# Minibinder substitutions against a carboxymuconolactone decarboxylase-like protein

The target was a bacterial carboxymuconolactone decarboxylase-like domain-containing protein.

Target sequence: MTWIKSLSRGNAAGRLKALYEKNQRPNGTIANIFSAHSLRPHTLEGHTALYRAVLGHTGNVLALWYLEAVGLYVSVLNQCTYCIDHHAYAGGLAYAGKPEAWLAIADALMGDRLEEVFDGKELALLGYVRALTLAPAALTVESIETLRAAGASDGEILEVNQVTGYFAYANRVVLGLGVTLDGETR

Starting binder: MKSPSDLTPREREERRRVLLRLYLEAIARVFRVAADPGGSAEALAEAEREVDRIREELVKLARR

Here is the predicted structure of the unmutated complex.
Amino acid sequence: MTWIKSLSRGNAAGRLKALYEKNQRPNGTIANIFSAHSLRPHTLEGHTALYRAVLGHTGNVLALWYLEAVGLYVSVLNQCTYCIDHHAYAGGLAYAGKPEAWLAIADALMGDRLEEVFDGKELALLGYVRALTLAPAALTVESIETLRAAGASDGEILEVNQVTGYFAYANRVVLGLGVTLDGETR
Amino acid sequence: MKSPSDLTPREREERRRVLLRLYLEAIARVFRVAADPGGSAEALAEAEREVDRIREELVKLARR
């Protein structure tokens, strides 16, 4: 459900139909964040291309569960309930079936209590995520030097930067267009 | 219990936080039940229904 007109899967034709087929969930449904793009299918194509590049791509070296934790944290900071729901679940799947450990991580992210569950490089990278989400113009080269001193490689810094930017974008699609979980099944 | 439209902004945020914590716990329970070799299809279905119940409350709360 969205505040603007959207086209359902049953009403999709041409390029939109092909993009829906490519990006459908296993149960054949389309996530509401994707159908929110339906009046301009080229924006859906761009969204899903970026999503696949930053999250779960085999070229990434940071663990998928950690990149999901980054996305969840961005979504908490931006108060995006839709994205919190999706990525609390996705992080649980990625954490290799350890639901109590994932619960502790996600709860700490929701409460902005990062030090309860993270330290070292992972904590430093999440501090960067917070700054990039809330006050990107305040970042300096010293922000990068701090991450390097905590043991992050420049490639890992880029991975976290890209996931943070993607979720800021996704959160804005959701919040700016009134996308809800209504009508979505798991 | 108050409907979501009767909540102050602070009450709405507090209820959102409570619901999200319960939702996270319910999701963890689904994963635990699904991974249990001694678990049943009925136990999994009940855990999934609890996730759905809490998700419905989040949907109601999010309507603006």

All structures, and every gain, loss or lack of change described here, were estimated by computation rather than measured.

Round 1. L20V shortened a leucine in the binder's first helix that lay against target Ile84 and Met110. The variant ranked worse than the starting design, which remained the template. No reliable binding pose emerged, perhaps because valine reaches less far toward these hydrophobic residues and suits a helix less well.

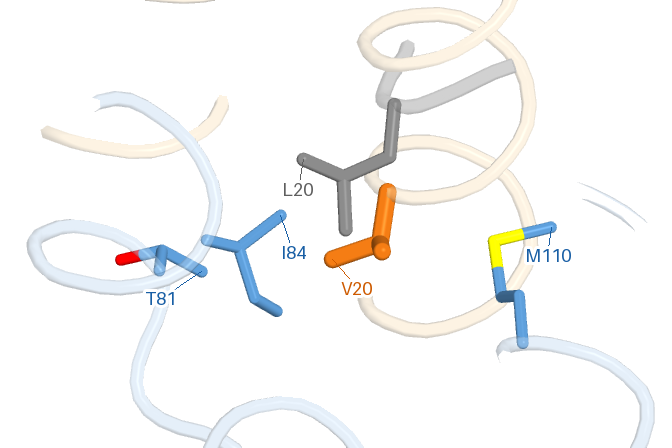
L20V, with the old side chain in gray, the new one in orange, and target Thr81, Ile84 and Met110 in blue. The close-ups each come from a single predicted structure, whose polar contacts are dashed; only those that persist from model to model count as bonds in the text.

Round 2. E48D shortened a second-helix glutamate that had no consistent target contact. Predicted affinity was essentially unchanged, and the template was kept. Asp48 only grazed target Arg186, and binder Arg55 stopped packing against target Glu184. Retaining the charge at a peripheral site probably disturbed little.

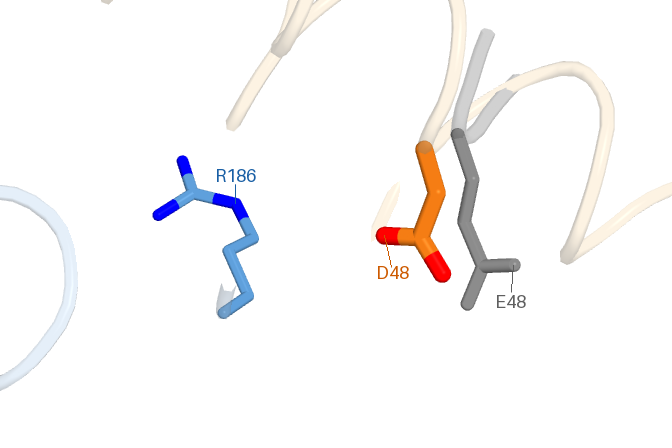
E48D beside target Arg186.

Round 3. Y23F and E25D altered the first helix, where Tyr23 packed against target Asp85 and hydrogen-bonded to it and Arg186, while Glu25 touched target Leu103. The pair was expected to reduce affinity and was not kept. The binder could not be placed with confidence. Either the missing hydroxyl or the shorter, less helix-friendly aspartate could have been responsible.

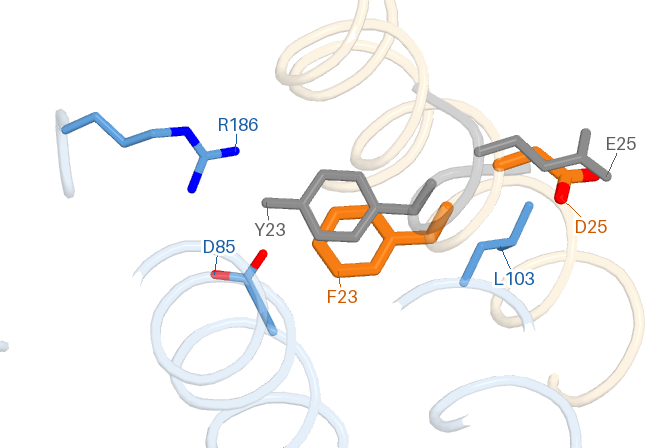
Y23F and E25D with target Asp85, Leu103 and Arg186.

Round 4. F31M and V51I changed one residue in each helix. Phe31 had rested on target Tyr89, Gly92, Leu93 and Pro99, while Val51 only brushed target Arg186. The variant ranked better and became the template. Met31 contacted target Gly92, Pro99 and Trp102, and Ile51 reached Tyr89 and Arg186. Binder Asp52 gained contacts with target Thr185 and Arg186, although a few others were lost elsewhere. Flexible methionine and larger isoleucine may have fitted better around Tyr89, but neither could be credited alone.

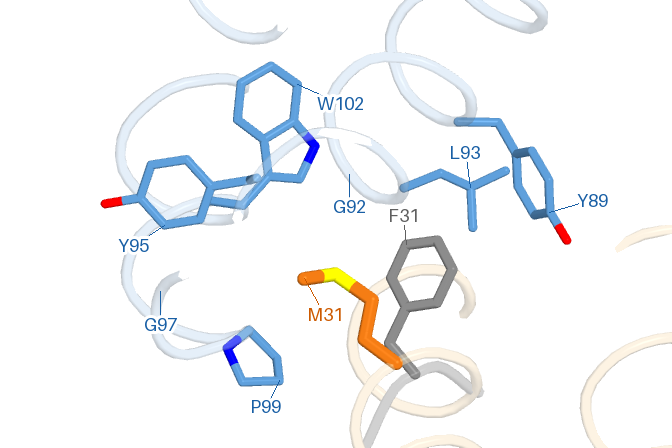
F31M among target Tyr89, Gly92, Leu93, Pro99 and Trp102.

Round 5. I27M and M31F replaced first-helix Ile27, which touched target Ala88 and Tyr89, and Met31, which touched Gly92, Pro99 and Trp102. The result was a poorer predicted binder, so the template stood. Met27 kept the same partners and Phe31 recovered its earlier ones, but binder Arg32 and Asp52 lost packing against target Pro99 and Thr185, respectively. The pair may have shifted how the helices sat.

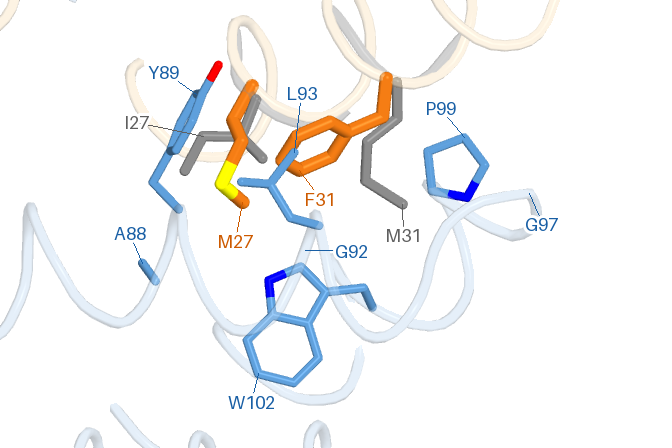
I27M and M31F with target Ala88, Tyr89, Gly92, Leu93, Pro99 and Trp102.

Round 6. I27M alone changed the isoleucine facing target Ala88 and Tyr89. It was predicted to destabilize the complex and was dropped. Met27 still touched both residues, but binder Met31, Arg32 and Ile51 lost their respective packing against target Trp102, Pro99 and Tyr89. Compact, branched isoleucine probably supported the surrounding contacts better.

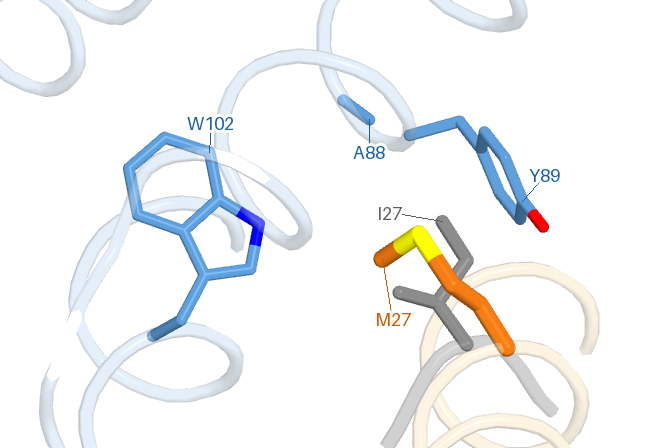
I27M near target Ala88, Tyr89 and Trp102.

Round 7. R21D and M31N replaced two first-helix residues: an arginine salt-bridged to target Asp107 and the methionine against target Gly92, Pro99 and Trp102. The design ranked far worse than the template and was discarded. It gave no dependable pose. Repulsion from Asp107 and a short polar amide on a nonpolar patch were both plausible causes.

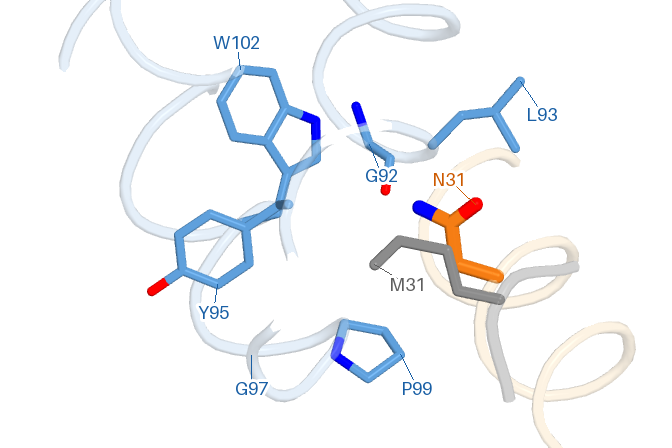
M31N with target Gly92, Leu93, Pro99 and Trp102.

Round 8. R16W exchanged a first-helix arginine that hydrogen-bonded to target Thr81. A large reduction in affinity was expected, and the template was retained. The binding geometry was uncertain, but a rigid, bulky indole may have been unable to reproduce the flexible arginine's polar contact.

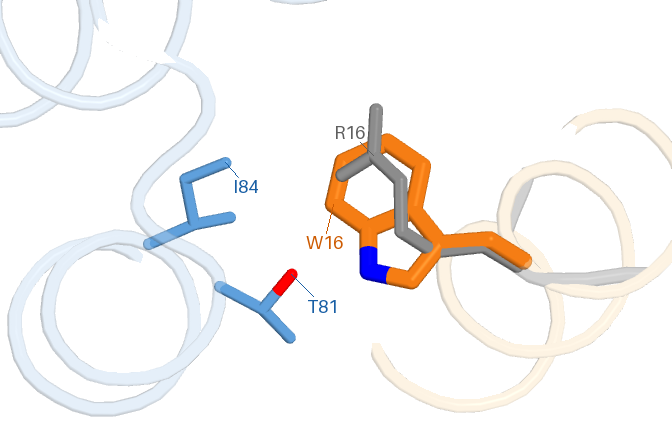
R16W laid onto the template's pose, with target Thr81 and Ile84.

Round 9. R63Q and R64E altered the binder's C-terminal tail, where Arg63 formed a salt bridge with target Asp182 and Arg64 lay against target Trp3. This variant ranked worse and was set aside. Neither new residue held a consistent target contact, although binder Glu25 regained target Leu103. Releasing the tail was the likely cost, with each substitution's share unknown.

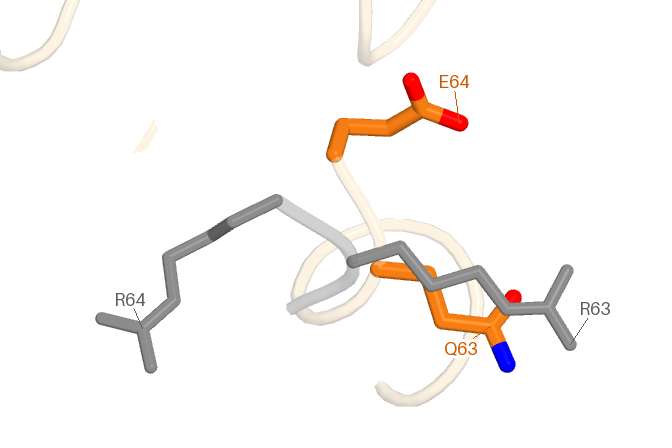
R63Q and R64E, with the old binder laid onto the new pose and no target residue close enough to draw.

Round 10. I27Q and M31F changed the first-helix residues facing target Ala88 and Tyr89, and Gly92, Pro99 and Trp102, respectively. Together they were predicted to destabilize the complex, leaving the template in place. Gln27 touched only Tyr89, Phe31 resumed its original contacts, binder Ile51 lost Tyr89, and binder Asp52 lost target Thr185 and Arg186. As with methionine, an unbranched replacement at position 27 may have loosened nearby packing, though Phe31 could have contributed.

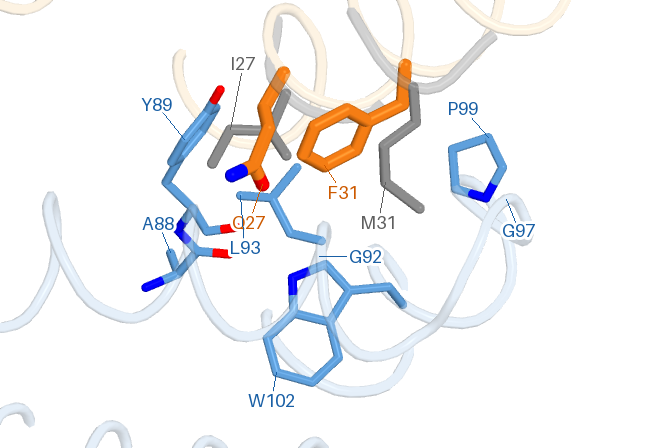
I27Q and M31F with target Ala88, Tyr89, Gly92, Leu93, Pro99 and Trp102.

Round 11. M31W and R55Q involved both helices. Met31 touched target Gly92, Pro99 and Trp102. Arg55 formed salt bridges with target Asp85 and Glu184 and hydrogen-bonded to the Glu184 backbone, despite lying near target Arg25 and Arg186. The variant was a far poorer predicted binder and was not adopted. No convincing pose was found. Crowding by tryptophan, loss of the positive charge, or both may have been responsible.

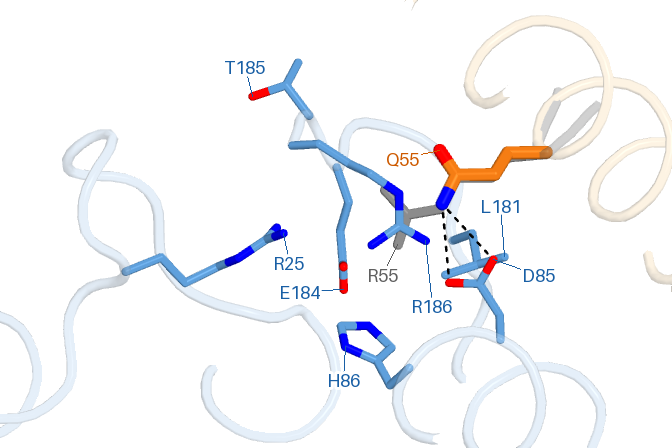
R55Q among target Arg25, Asp85, Leu181, Glu184 and Arg186.

Round 12. D52T replaced a second-helix aspartate that touched target Thr185 and hydrogen-bonded to the Arg186 backbone. It ranked worse, so Asp52 stayed. Thr52 made no lasting target contact, and among other shifts, binder Arg16 lost its hydrogen bond to target Thr81. Threonine probably held the target's terminal loop less well than the carboxylate had.

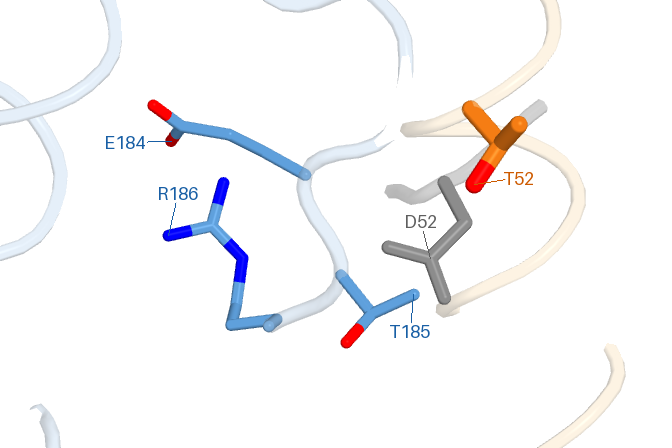
D52T beside target Glu184, Thr185 and Arg186.

Round 13. R55H changed only the second-helix arginine bridging target Asp85 and Glu184. It was predicted to destabilize the complex greatly and was not carried forward. There was no trustworthy pose to inspect, but histidine, shorter and mostly neutral, was unlikely to replace those salt bridges.

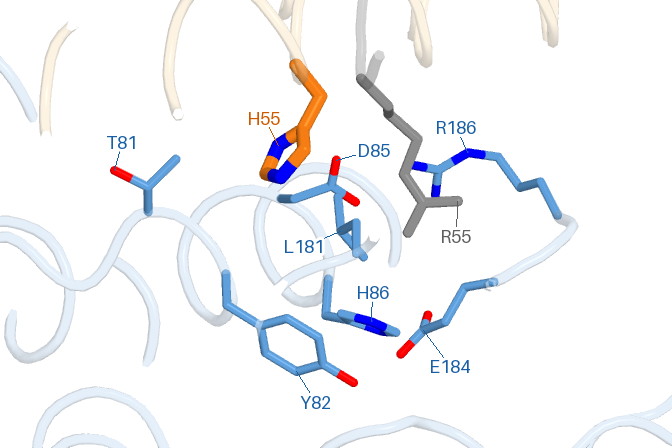
R55H with target Asp85, Leu181, Glu184 and Arg186.

Round 14. Y23L replaced the first-helix tyrosine that packed against target Asp85 and hydrogen-bonded to its side chain and backbone. The substitution was expected to enhance affinity greatly, and the variant became the template. Leu23 kept the packing without the hydrogen bonds. Binder Ala28 gained target Leu103, and binder Val30 and Met31 gained Tyr89, while Met31 lost Trp102 and binder Arg55 lost its Glu184 salt bridge. The smaller side chain may have let the helix settle more snugly, outweighing the lost polar contacts.

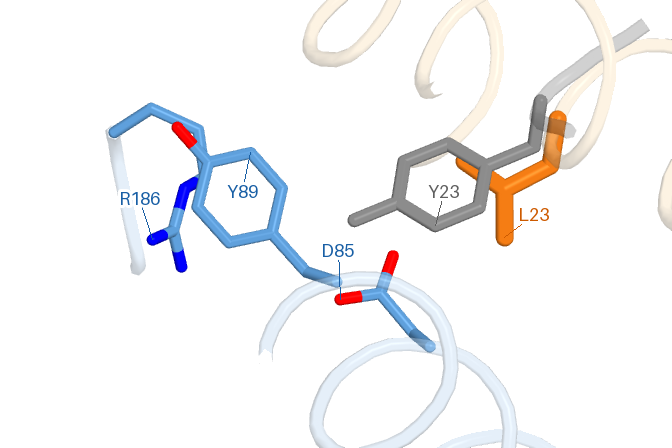
Y23L with target Asp85, Tyr89 and Arg186.

Round 15. L24Y and A28V enlarged two first-helix residues: Leu24, against target Ala106 and Asp107, and Ala28, against target Pro99 and Leu103. The design ranked far worse than the template and was dropped. Its pose could not be established. One or both larger side chains probably crowded a closely fitted surface.

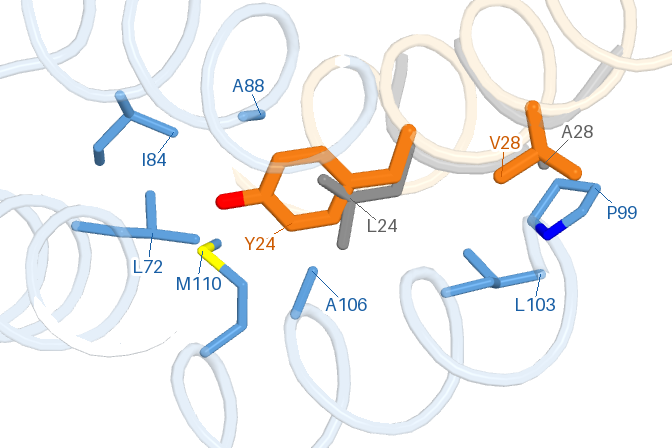
L24Y and A28V with target Ile84, Ala88, Pro99, Leu103, Ala106 and Met110.

The best design came from round 14 and carried Y23L, F31M and V51I. It ranked far better than the start and had a confidently predicted interface.

Final binder: MKSPSDLTPREREERRRVLLRLLLEAIARVMRVAADPGGSAEALAEAEREIDRIREELVKLARR

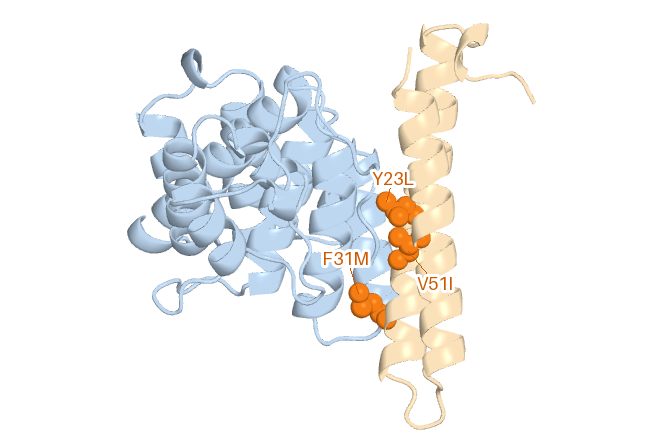
The final complex, with the target in pale blue, the binder in pale orange and the side chains that differ from the start as orange spheres.

The predictions favored a closely fitted nonpolar face on the binder's first helix: Leu20 against target Ile84 and Met110, Leu23 against Asp85, and branched Ile27 against Ala88 and Tyr89. Binder Met31 and Ile51 were favored as a pair around target Tyr89, and Leu24 with small Ala28 was preferred to a bulkier combination.

Around that face, they favored binder arginines at position 16 for target Thr81 and at 55 for Asp85. Arginines at 21 for target Asp107 and at 63 for Asp182 had support only from paired substitutions. Aspartate was preferred to threonine at 52, although its contacts were absent from the final model. The predictions argued against shortening Leu20, replacing Ile27 with an unbranched side chain, enlarging 24 and 28 together, or removing these arginines. Hydrogen bonds alone did not justify keeping a residue, since leucine was strongly favored over tyrosine at 23.